User: What surface does this minibinder cover on its target, bacterial large ribosomal subunit protein bL9?

Target sequence: MRVILQKPVENLGAPGDVVEVADGYARNYLVPRGLAVKATKGAMRHAESLRRAHEARVAKARAEAEAAAQRISAAALRIPARVGEEGKLFGSITAEQIAEEIERQAGVAVDRHDVRLDQPIRSVGVHEVRVHLFAGVDPVVQVEVVPAG

Starting design: SKIEAESFKDNGYTVFIGFEIGILPGPFPKEYGALLISVFDENDELVAALEFEFTPENFKEEKEEIIESVKELQEKLNLSDKLLEIVKELLEKF

Computed backbone of the complex, before any changes:
Amino acid sequence: MRVILQKPVENLGAPGDVVEVADGYARNYLVPRGLAVKATKGAMRHAESLRRAHEARVAKARAEAEAAAQRISAAALRIPARVGEEGKLFGSITAEQIAEEIERQAGVAVDRHDVRLDQPIRSVGVHEVRVHLFAGVDPVVQVEVVPAG
Amino acid sequence: SKIEAESFKDNGYTVFIGFEIGILPGPFPKEYGALLISVFDENDELVAALEFEFTPENFKEEKEEIIESVKELQEKLNLSDKLLEIVKELLEKF
Repeated sequence: MRVILQKPVENLGAPGDVVEVADGYARNYLVPRGLAVKATKGAMRHAESLRRAHEARVAKARAEAEAAAQRISAAALRIPARVGEEGKLFGSITAEQIAEEIERQAGVAVDRHDVRLDQPIRSVGVHEVRVHLFAGVDPVVQVEVVPAG
Repeated sequence: SKIEAESFKDNGYTVFIGFEIGILPGPFPKEYGALLISVFDENDELVAALEFEFTPENFKEEKEEIIESVKELQEKLNLSDKLLEIVKELLEKF
């Protein structure tokens, strides 16, 4: 018997999953407990509508992330910093500062934890910094650290 | 995301409810709620469908509109208040 899960069922699936189960298991356990419904044409149509709506939301969010990625990749961030000897900074440029500059210059709000920076930047010059926006959408922004004053 | 699904029979109809709360990642992470109600007759044919999407910013107005729409549906199909009770319970989770 095919059923559509209404609730999470261990070792069987998640709400909305269509699964084949033994007839007795469905009739005597899953259905009476509200864990699943028989996969009638109406039940399948409802489940498909839920899936389609969810996929459309995810597709829209992905498209927005891809548009934001284009703006980030086109940005050339210039961050002034105090410089000591041999191009070394007195301080460092952090992921938080880079996120703030991305928002200011590219108009994209980015969480500092999504700015992929292994170590704070401690030298002048151009640094390529990866930013995570969405699954498979990870633009690179060029960050130029320039001497202040 | 968190998905809840419910179903029941009322006045010869079969009612399906899907409710989803989630956060879409991206440059502006967006919390959302979504509610889908489908009503089928004894012949498994669709007689009504209600679909709503909302965010925390517009939820107050959307909640009122959802409740009104559910009441109208219950009146049209001569359903009990069970659908409204379930919908109110689900909306409290948002």

Advisor: Mainly a long target helix, from K41 to around E64, which lies against the binder's sheet. The binder also reaches target Q6 and P15 on one side and the loop bearing L133 and F134 on the other. All structures and binding effects here are computed, not measured.

User: Round 1 makes S7A and L91I. Binder S7, on strand 1, only brushes target Q6 and V37, and L91, on helix 2, has no lasting target contact. How does it do?

Advisor: It scores above the starting design and becomes the parent, the design that further swaps build on. A7 still just brushes the same residues and I91 stays off the interface, while packing is lost between binder E20 and target H54, and binder P27 and target A68. The contacts don't explain the gain.

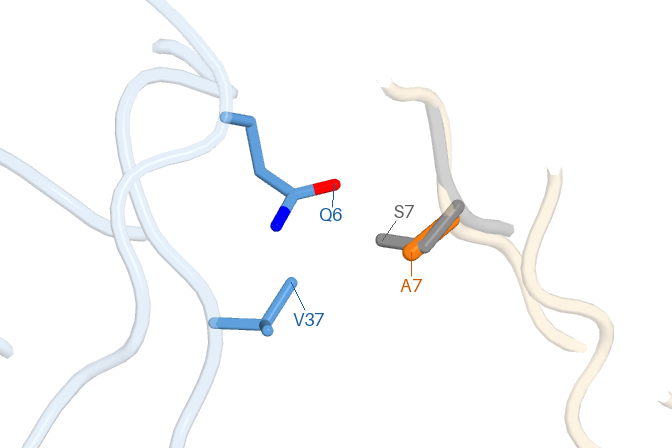
S7A near target Q6 and V37, with the old side chain gray, the new one orange and target residues blue. In every panel, a dashed line is a polar contact in that particular model; some don't hold up in repeat predictions, and the text doesn't count them.

User: What about E6K with G18R? Binder E6 forms a salt bridge with target K7, and G18, on strand 2, grazes target H46 and L50.

Advisor: The predicted loss is large, and the binder can no longer be placed with confidence. Lysine would set like charges together, and arginine may not fit where glycine lies against the helix. Either could be responsible.

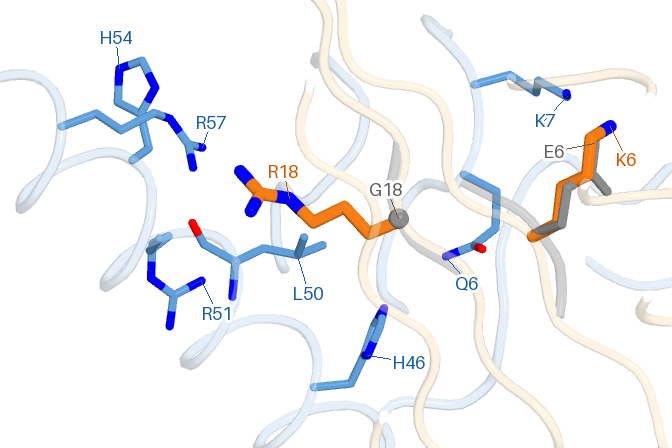
G18R and E6K, laid onto the parent's pose, near target K7, H46 and L50.

User: Round 3 pairs A5V with F16V. Binder A5 rests on target Q6, and the F16 ring covers target G42, A43 and H46.

Advisor: The calculation strongly disfavors the pair. V5 makes a backbone hydrogen bond to target Q6, but V16 reaches only H46. Binder A7 and G18 gain contacts, while F40 and L46 both leave target R45. Valine is probably too short to cover the small residues at the start of the helix, though its effect isn't isolated.

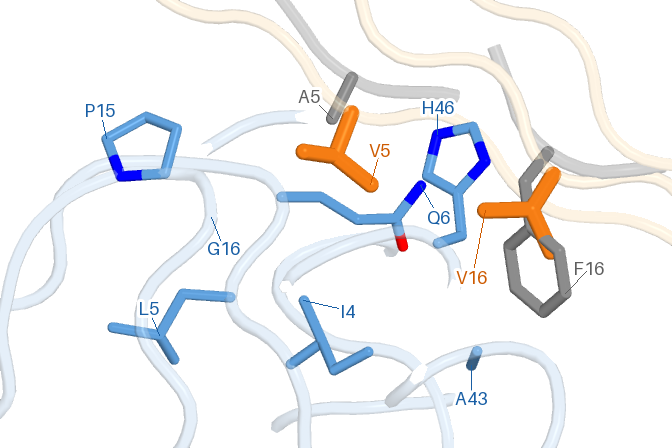
F16V and A5V with target Q6, P15, A43 and H46.

User: And P29N with Y32F? Binder P29 is a loop residue with no regular target contact, and Y32, on strand 3, lies against target R57.

Advisor: This is predicted to be neutral, so the parent stays. N29 makes no lasting contact either, and F32 still lies against target R57, suggesting that the ring matters more than its hydroxyl.

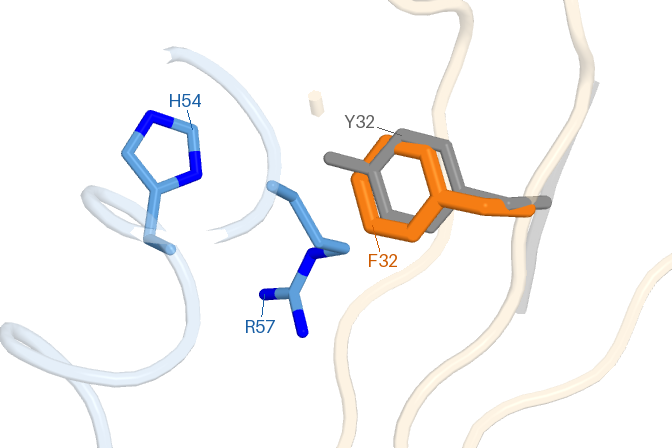
Y32F beside target H54 and R57.

User: Round 5 combines Y32F, at that R57 contact, with P27I. Binder P27 sits in a loop against target L133.

Advisor: Predicted affinity falls. I27 touches target V108 as well as L133, and F32 keeps R57, but binder L46 loses target R45. That distant change may reflect a shift in how the binder sits; the local contacts offer no explanation.

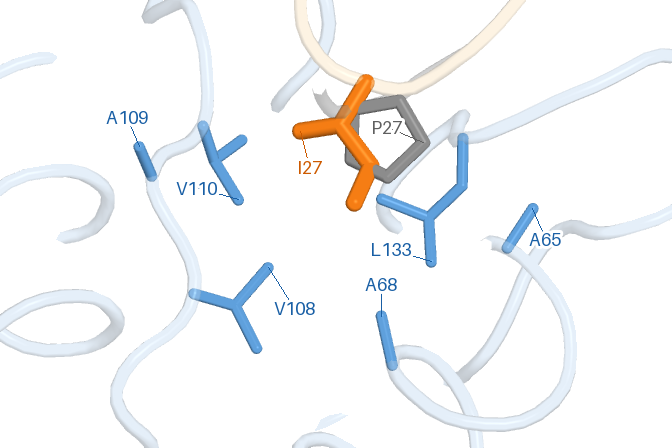
P27I near target A68, V108 and L133.

User: Next come L36F and F40Y, both on strand 3. Binder L36 nestles among target H46, S49 and L50, and F40 lies on target G42 and R45.

Advisor: The variant scores far below the parent. F36 touches target L50 and A53, giving up H46 and S49. Y40 stays on target G42 and hydrogen bonds to its backbone, but both it and binder L46 lose R45. The larger side chains may spoil a close fit along the helix, and the new hydrogen bond apparently can't compensate.

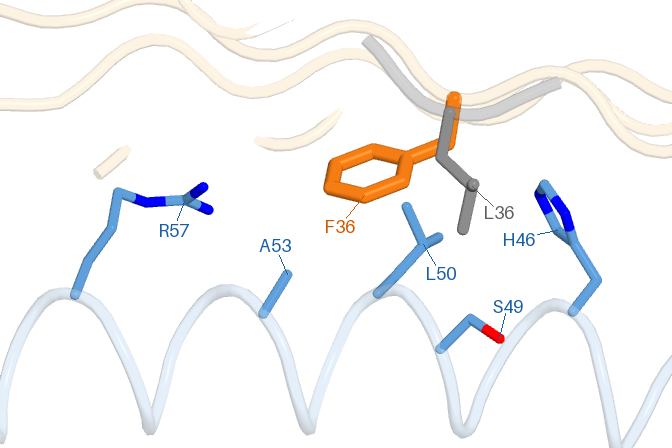
L36F among target H46, S49, L50 and A53.

User: Round 7 takes Y32F with E53F. Both binder residues rest against target R57, E53 from strand 4.

Advisor: The calculation finds this strongly deleterious. Both phenylalanines touch target R57, while binder L46 again loses target R45. Since Y32F was tolerated in round 4, suspicion falls on E53F, which removes a negative charge beside the arginine.

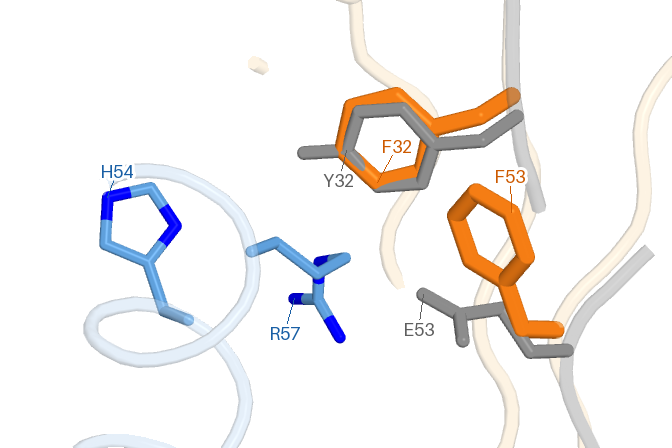
Y32F and E53F near target H54 and R57.

User: What happens with A7G and D44A? Binder A7 grazes target Q6 and V37. D44, in a loop, touches target K41 and hydrogen bonds to the backbone of K41 and G42.

Advisor: Predicted affinity drops sharply, and no reliable binding pose emerges. Aspartate is well suited to capping the exposed backbone amides at the start of a helix, which alanine cannot do. Glycine may also loosen strand 1, so the cause could be shared.

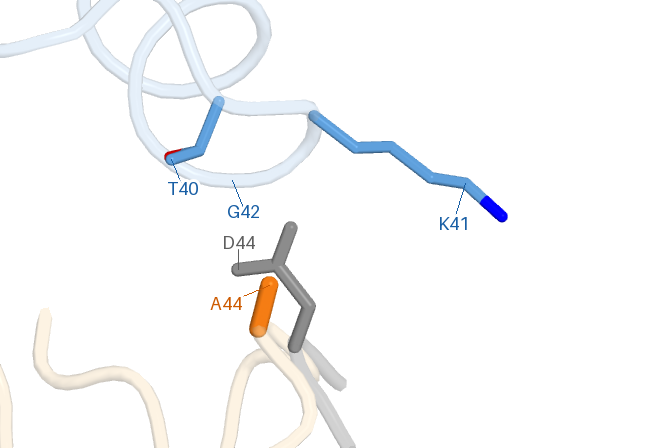
D44A beside target T40, K41 and G42.

User: Round 9 makes A5M and A34Y. Binder A5 contacts target Q6, and A34, on strand 3, only just reaches target R57.

Advisor: It is a predicted gain, and this becomes the parent. M5 spans target Q6, P15, G16 and L50, while Y34 lies across target L50, A53 and R57. Binder E53 stops packing against R57 but has a salt bridge to it. The flexible methionine and broad ring probably fill space the alanines left open around target L50, though their shares can't be separated.

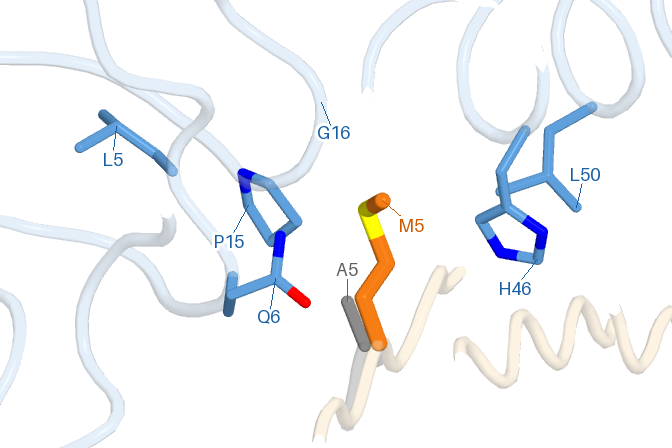
A5M among target Q6, P15, G16 and L50.

User: How about D44P with E53D? Binder D44 caps the helix at target K41 and G42, and E53 has that salt bridge to target R57.

Advisor: This is heavily disfavored by the calculation. D53 keeps the salt bridge, but P44 makes no lasting target contact. Binder M5 shifts from target P15 and G16 toward I4 and Q6, and binder E6 loses its bridge to target K7. The missing cap is the likeliest cause, consistent with round 8, although neither round changes D44 alone.

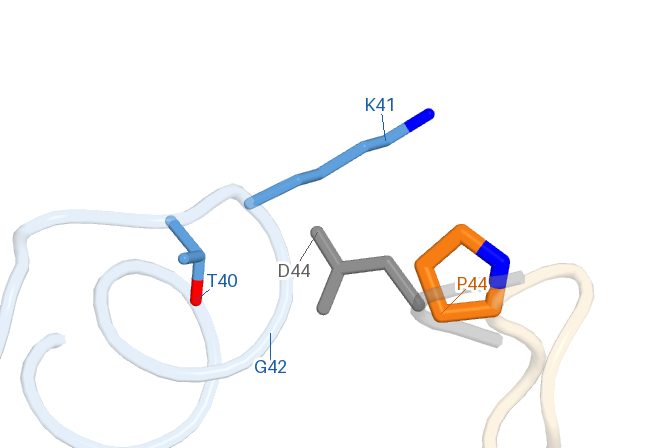
D44P beside target T40, K41 and G42.

User: Round 11 tries L24F and S38A. Binder L24, on strand 2, touches target R57 and A61, and S38, on strand 3, sits against target H46 and hydrogen bonds to it.

Advisor: The result is a large predicted loss, with the binder's placement left uncertain. Alanine lacks the hydroxyl for that hydrogen bond, and phenylalanine may crowd the helix. Either or both could matter.

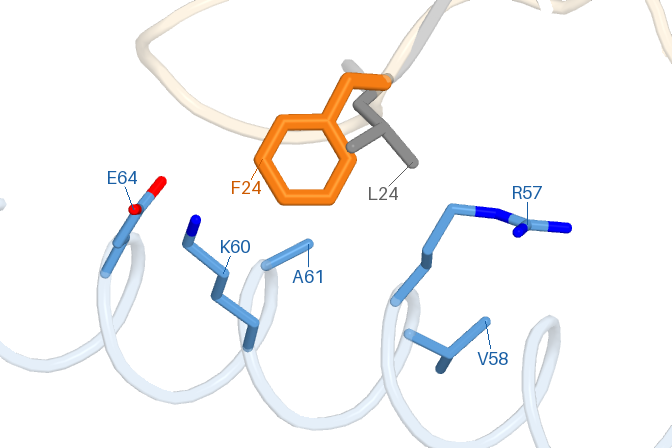
L24F near target R57, V58 and A61.

User: Then P27I with I86V? In this parent, binder P27 just skims target V108 and A109, and I86, on helix 2, has no regular target contact.

Advisor: It scores about level with the parent, which stays. I27 settles against target A68 and V108, and V86 remains off the interface. Extra hydrophobic contact at this edge seems to add little.

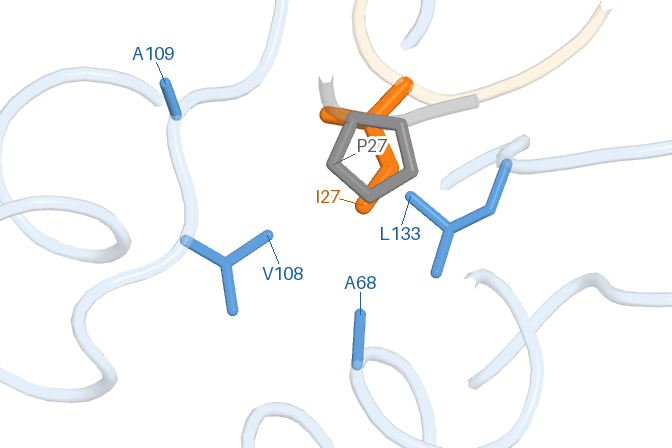
P27I with target A68, V108, A109 and L133.

User: Round 13 joins P27I, at that same edge, to P25K. Binder P25 lies against target F134.

Advisor: Predicted affinity is essentially unchanged. K25 only brushes target F134, I27 meets target A68 and L133, and binder E53 packs against target R57 again. Either the F134 contact counts for little or the new contacts offset its weakening.

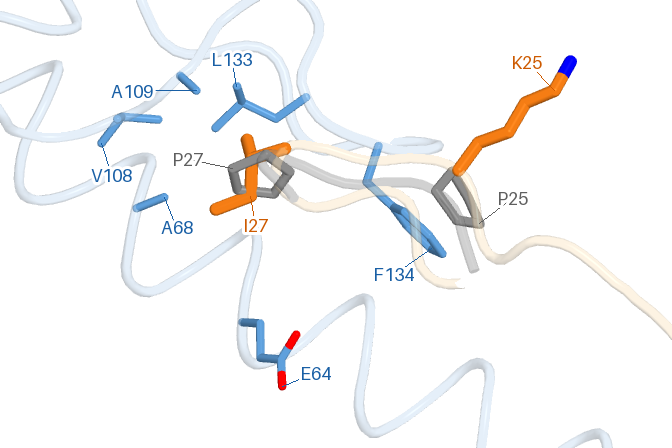
P27I and P25K near target A68, L133 and F134.

User: And P27I with E64K? The binder's own E64, on helix 1, has no lasting target contact, while P27 skims target V108 and A109.

Advisor: The calculation favors neither version. I27 touches target V108 and L133, and K64 stays clear of the target, which probably explains why the charge reversal is tolerated.

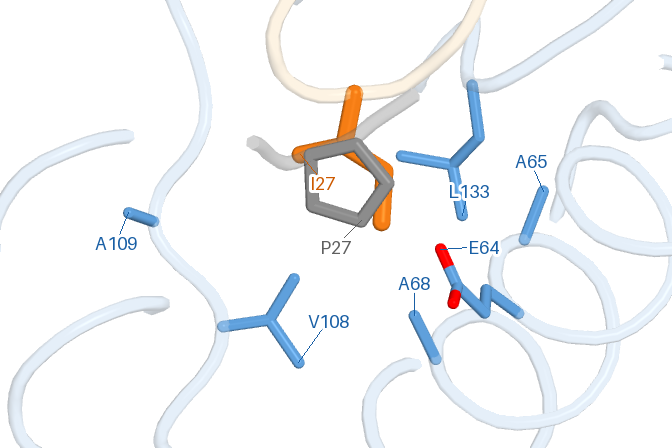
P27I near target A68, V108 and L133.

User: Round 15 pairs P27I, beside target V108 and A109, with D81E. Binder D81, on helix 2, has no regular target contact.

Advisor: The pair is predicted to be neutral. I27 again meets target V108 and L133, E81 stays off the interface, and binder L24 loses target A61. With this parent, isoleucine repeatedly finds contacts without a predicted benefit, perhaps because this loop is peripheral.

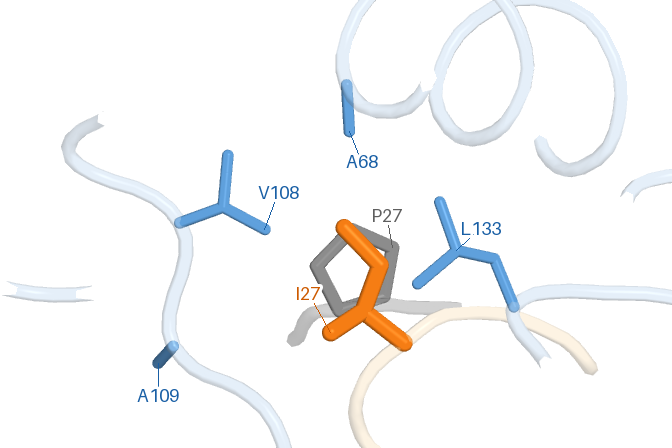
P27I beside target V108, A109 and L133.

User: Which design comes out best, and what does this target want?

Advisor: The round 9 design, carrying A5M, S7A, A34Y and L91I. It scores far above the start, with a confidently predicted interface.

Final design: SKIEMEAFKDNGYTVFIGFEIGILPGPFPKEYGYLLISVFDENDELVAALEFEFTPENFKEEKEEIIESVKELQEKLNLSDKLLEIVKELIEKF

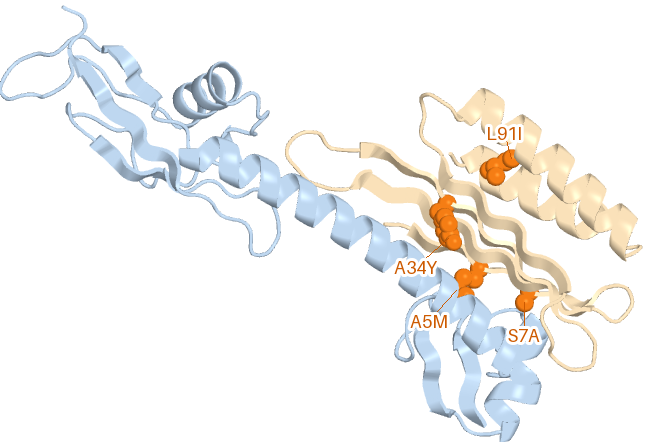
The final complex, with the target pale blue, the binder pale orange and side chains that differ from the start as orange spheres.

The predictions favor close, mostly hydrophobic coverage of the long target helix. Binder F16 and F40 supply rings over its start, L36 fits among target H46, S49 and L50, and M5 and Y34 add reach around L50. Binder L24 and a ring at position 32 rest on target R57.

They also favor keeping the polar partners: binder D44 capping the helix, S38 hydrogen bonding to target H46, E20 and E53 pairing with target R57, E6 with target K7, and K30 with target E64. Because swaps come in pairs, and some of these positions are never varied, individual roles remain inferences.

The calculations argue against removing the cap or the serine hydroxyl, shrinking binder F16, adding bulk at binder positions 18, 24, 36 or 40, and losing the negative charges at 6 or 53. Every variant in which binder L46 leaves target R45 scores below its parent. Swaps in the binder's loop at positions 25 to 29 bring no predicted gain.